User: The target is Flavoprotein domain-containing protein.

Target sequence: MKRDPLPRFAWALTGSGHFLRESLEIALRLPHTDLYLSAAAEEVLHMYNYDLDDLRRHFRIFRDNTASAAPVGLFYHGFYHTVVIAPATSNTVAKLVYGIADTLVSNIYAQAGKQRIPCIVFACDAQPEVYTEAPREWVTLYPRRIDLENTERLRSFEYTTVATTIDELRHAVEARLQCLNVSSS

Starting binder: GREERRRLLEEFARRLRELLRTERDSREIVRKANEILDEAFAVDEELFDEWPEIFAREFDEADR

Predicted starting complex, target first:
Amino acid sequence: MKRDPLPRFAWALTGSGHFLRESLEIALRLPHTDLYLSAAAEEVLHMYNYDLDDLRRHFRIFRDNTASAAPVGLFYHGFYHTVVIAPATSNTVAKLVYGIADTLVSNIYAQAGKQRIPCIVFACDAQPEVYTEAPREWVTLYPRRIDLENTERLRSFEYTTVATTIDELRHAVEARLQCLNVSSS
Amino acid sequence: GREERRRLLEEFARRLRELLRTERDSREIVRKANEILDEAFAVDEELFDEWPEIFAREFDEADR
Repeated sequence: MKRDPLPRFAWALTGSGHFLRESLEIALRLPHTDLYLSAAAEEVLHMYNYDLDDLRRHFRIFRDNTASAAPVGLFYHGFYHTVVIAPATSNTVAKLVYGIADTLVSNIYAQAGKQRIPCIVFACDAQPEVYTEAPREWVTLYPRRIDLENTERLRSFEYTTVATTIDELRHAVEARLQCLNVSSS
Repeated sequence: GREERRRLLEEFARRLRELLRTERDSREIVRKANEILDEAFAVDEELFDEWPEIFAREFDEADR
């Protein structure tokens, strides 16, 4: 008897370098994943010395470089069992919260919501205090109140799981994999 | 060239449209569609970079 086809992850990268490597390490371990790249994510990938040609060996890649139209049919026909937006900048989180679907990444979140596809959003800027490296020194950054409020509002959305640490992201992704793997063969 | 890439994208989109019109089993649709998409990306990794709207147009019309 043939095995059932495996639906895919849709994994969106946005323009945060701080958690980019960690997020991509998780995505690379997934068996069937399509990448969705914001324009900012492409620049950050280059800055961190990721080669798109190498990534294309592991992922089908959709880029935000023409119209903001997503391949709606992929979401409608059940090609994706899980959407991950990681890392998600505070700007991305704001768009998701207010239903602004004018970029590739914000559009796929909207499409997933219409199909009730579980979404994991890694709100990488939502810590109350961030000690981070700047060009010449380490600095403490404080997220704006609106960024924290948007993240908390996003937690209330149906089918959305918000992660604010890399460990929470890893756990949420693993929980989805275990959920899919417990179906009888 | 660019015209060849456009023709390839339209051909793959037509194959997806025909699949959606003739196959009734949603699991077979997903399996066969992923095979078509994998083939498309193997032929030209940048196939969808410039013309995602051509693909969406053909695919969305089949969804009506």

Model: All structures and binding outcomes here are predicted, not measured.

User: What does N34H+F41A+E45Q do to the binder?

Model: Predicted binding is weaker. Originally, N34 hydrogen-bonds to target R60, F41 rests against target R60 and F62, and E45 lies against target R56. The variant cannot be placed reliably, and no single mutation can be blamed.

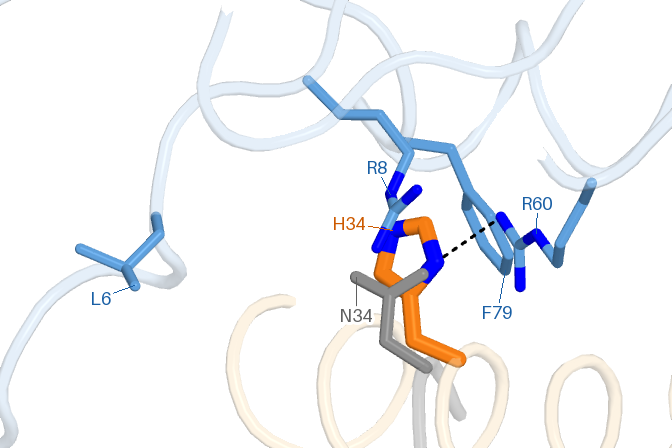
N34H near target R8, R60 and F79, with the old side chain gray, the new one orange and target residues blue. Throughout, dashed lines are the polar contacts of just the one model drawn; the description keeps to bonds found in a majority of the models.

User: And F41A alone?

Model: This too is expected to be a weaker binder, with no dependable pose. Alanine may offer too little to replace the ring's contacts with target R60 and F62.

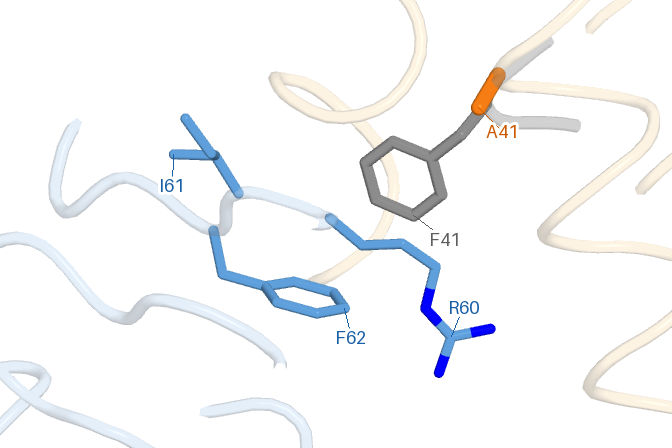
F41A beside target R60, I61 and F62.

User: What about L37I?

Model: Predicted binding is about the same, so L37 stays. Both side chains reach target R60 from helix 2, and leucine's additional contact with target F79 seems dispensable.

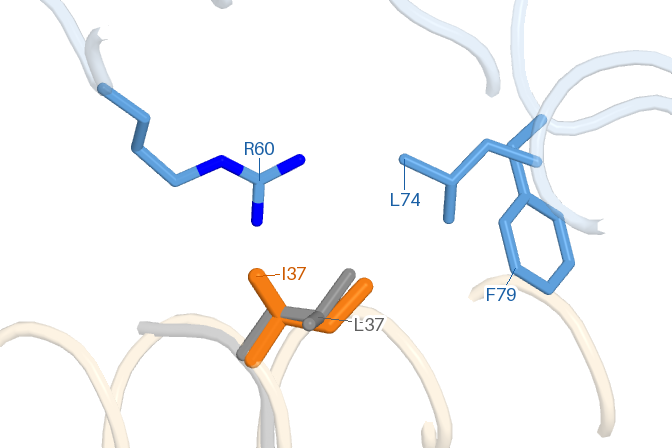
L37I with target R60, L74 and F79.

User: And N34H by itself?

Model: It is predicted to stabilize the complex greatly, and becomes the working design. Histidine keeps asparagine's contacts with target R60 and F79, adds backbone hydrogen bonds with both, and reaches target R8. The pose shifts, and binder D60 bonds to the backbone of target G73. A ring that both packs and hydrogen-bonds probably suits this arginine and aromatic patch.

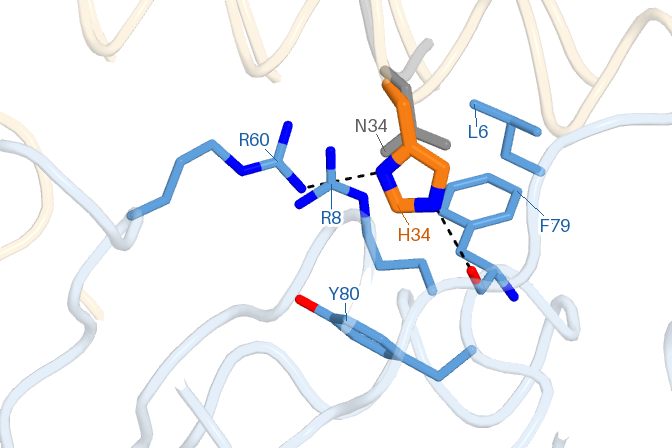
N34H among target R8, R60, F79 and Y80.

User: How does the step F41S+E45Q+E53A go?

Model: Predicted binding is stronger, and all three carry forward. S41 gives up target F62 but still meets R60 and makes a backbone hydrogen bond with R56. Q45 bonds to the backbone of target I61, while A53 loses glutamate's contact with target A69.

The binder shifts, bringing V30 onto target F79 and F48 onto target R60 and I61, perhaps replacing the lost ring. Binder L20 leaves target H77, H34 loses its bond to target F79, and D49 its salt bridge to target R56. No mutation can take sole credit.

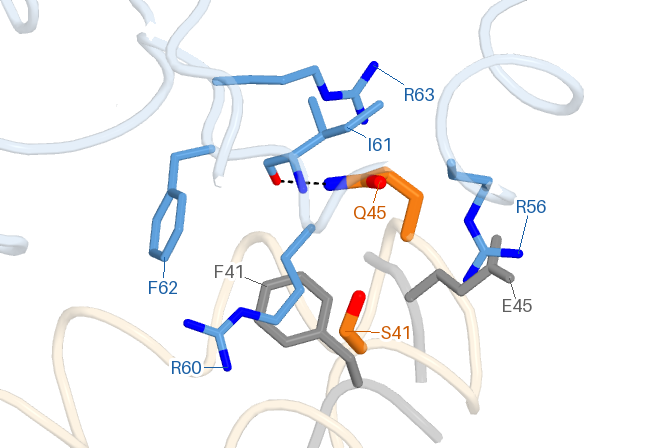
F41S+E45Q with target R56, R60, I61 and F62.

User: What comes of P52I+F59Y?

Model: The pair is expected to make a stronger binder, and joins the working design. In helix 3, I52 keeps proline's contact with target F62 and adds P71, whereas Y59 loses phenylalanine's hold on target H77 and F79. Extra nonpolar packing or a more regular helix might explain the gain, though neither mutation is isolated.

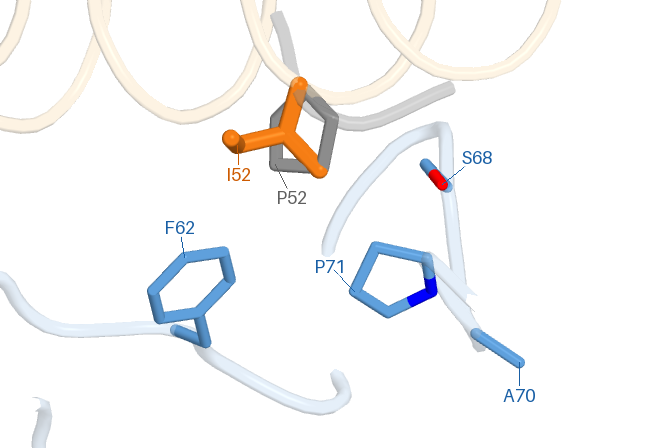
P52I near target F62 and P71.

User: And L20F+D44S+A56G?

Model: Predicted binding hardly changes, so none is kept. Binder positions 20 and 56 have no lasting target contact before or after, and loop position 44 only grazes target R56. A new hydrogen bond from binder D60 to target H77 brings no evident benefit.

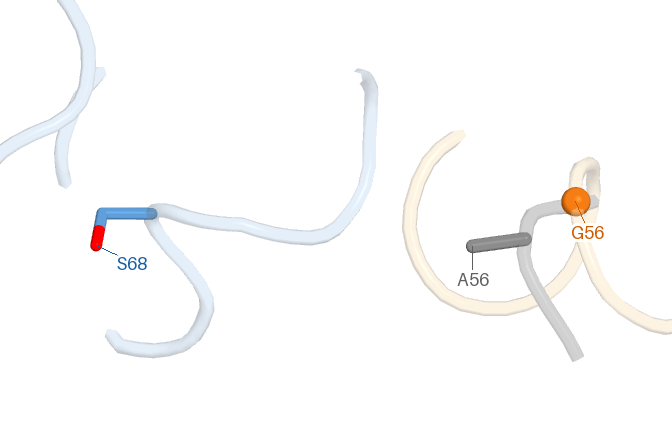
A56G near target S68.

User: What does F48I do?

Model: It is predicted to destabilize the complex severely, so F48 stays. The ring spans target R60, I61 and F62, while isoleucine meets only R60 and F62. That difference seems small for such a drop; a short, beta-branched side chain may also fit this helix 3 site poorly.

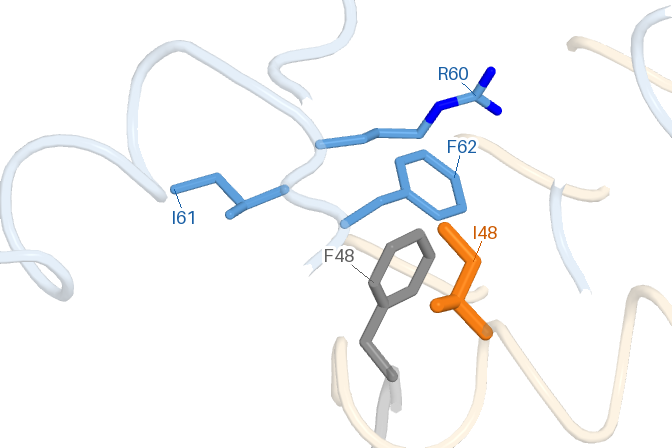
F48I against target R60, I61 and F62.

User: How about H34F+Q45D+F55V?

Model: Predicted binding is far weaker, with no reliable pose, and the step is discarded. Phenylalanine cannot make histidine's side-chain hydrogen bond to target R60, aspartate cannot donate glutamine's to the backbone of target I61, and valine may fall short of target L74, which F55 touches. Any of these could contribute.

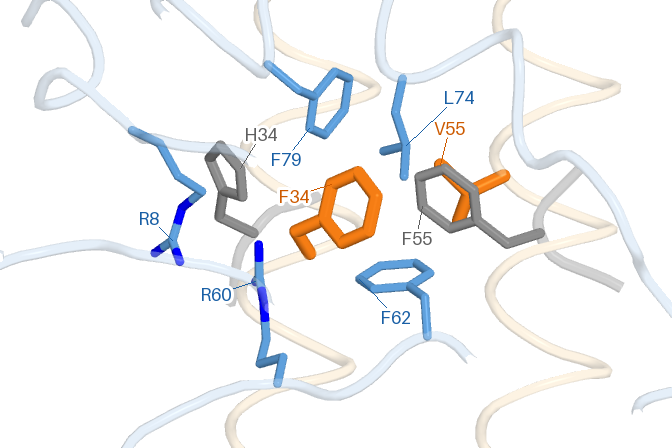
H34F+F55V laid onto the earlier pose, near target R60, L74 and F79.

User: And H34D+Q45E+Y59M?

Model: This is expected to be a much weaker binder, and is dropped. Salt bridges do form: D34 with target R8 and R60, E45 with target R63, and binder D38 with target R8. M59 also reaches target H77 and F79. But E45 sits near the like-charged target D53, and binder positions 45 and 48 both lose target I61. Repulsion and the cost of burying charges may outweigh the new pairings.

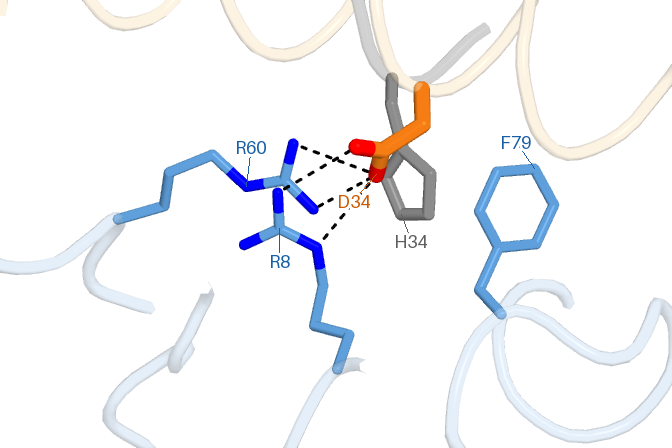
H34D with target R8, R60 and F79.

User: What about L20F alone?

Model: Predicted binding stays level, and L20 remains. Neither side chain steadily engages the target from helix 1.

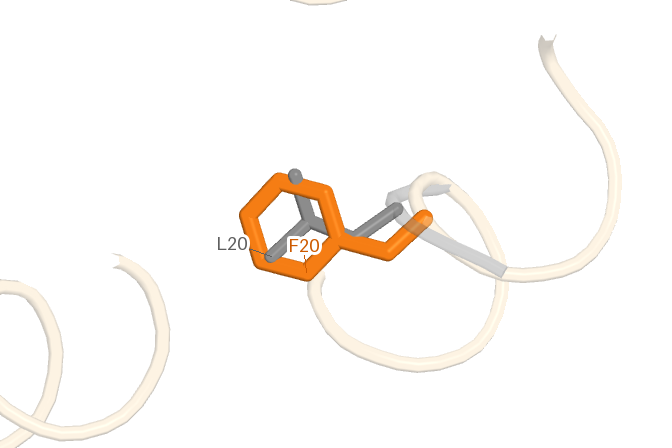
L20F, with no target residue close enough to draw.

User: And Y59M alone?

Model: The complex is predicted to be about as stable, so Y59 stays. Methionine gains target H77, while binder I52 loses target P71. This points to H34D, Q45E or both as the likely source of the earlier drop.

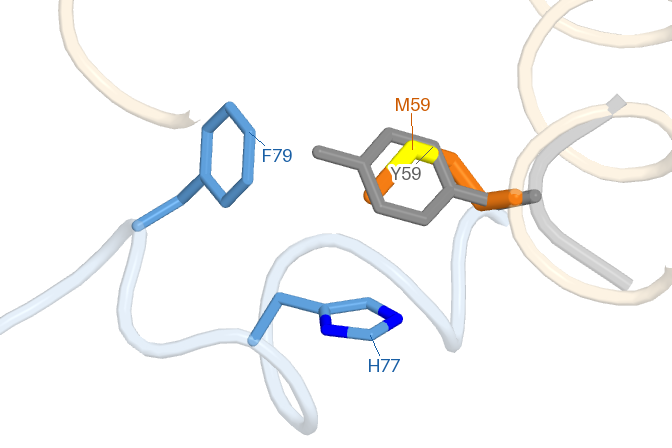
Y59M beside target H77 and F79.

User: What happens with R27V+F48M?

Model: Expected binding is similar, and neither is adopted. Binder position 27 trades a salt bridge with target D4 for packing against H77 and F79. M48 retains only target F62, which binder L37 now also touches. Flexible methionine may fit better than isoleucine, or V27 may offset a loss.

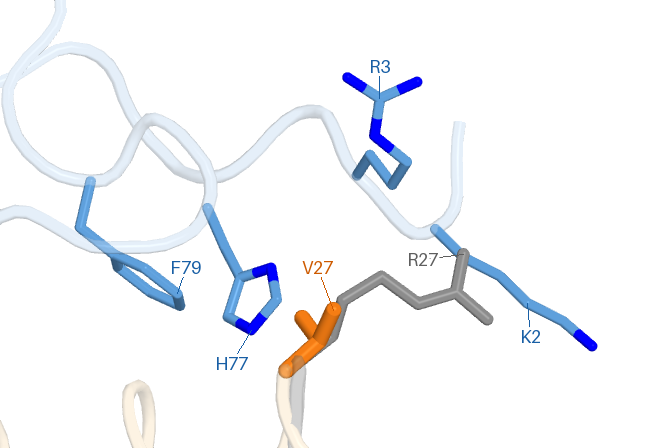
R27V near target H77 and F79, with the old binder laid onto the new pose.

User: And D44F?

Model: Predicted binding is much weaker, so D44 stays. This loop residue only brushes target R56, and the variant has no trustworthy pose, so contacts do not explain the result. Since serine is tolerated in an earlier combination, the loop may prefer a small polar residue.

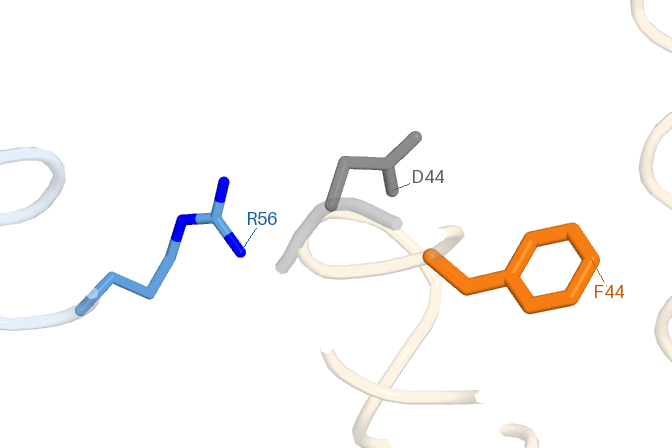
D44F laid onto the earlier pose, near target R56.

User: What does V43I do?

Model: It leaves predicted binding essentially unchanged and is not kept. At the end of helix 2, a glancing contact with target R56 becomes a backbone hydrogen bond, apparently worth little.

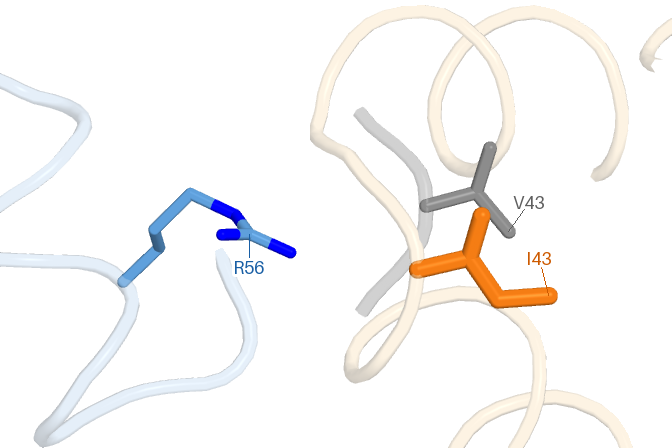
V43I beside target R56.

User: Which design is best overall, and what does this target want?

Model: The best carries N34H+F41S+E45Q+P52I+E53A+F59Y and is expected to be a far stronger binder than the start.

Final sequence: GREERRRLLEEFARRLRELLRTERDSREIVRKAHEILDEASAVDQELFDEWIAIFAREYDEADR

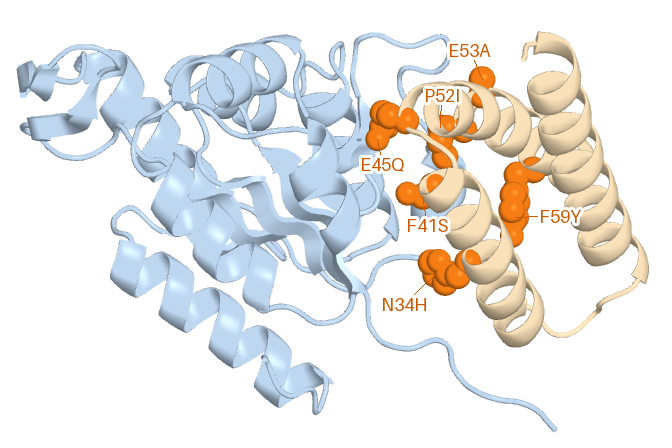
The final complex, with the target pale blue, the binder pale orange and side chains that differ from the start as orange spheres.

The predictions favor helices 2 and 3 gripping the target stretch from R60 to R63, along with F79. The clearest preferences are histidine at binder position 34, hydrogen-bonding to target R60 and packing against F79, and phenylalanine at 48, covering target R60 through F62. Serine at 41, neutral glutamine at 45 and nonpolar isoleucine at 52 are favored within combinations. Binder R27, D38 and D49 supply salt bridges to target D4, R60 and R63, respectively, while binder V30, L37 and F55 add nonpolar packing.

The predictions disfavor isoleucine at 48, phenylalanine at 44, alanine at 41 in the starting design, and acids at 34 and 45 together, even when they add salt bridges.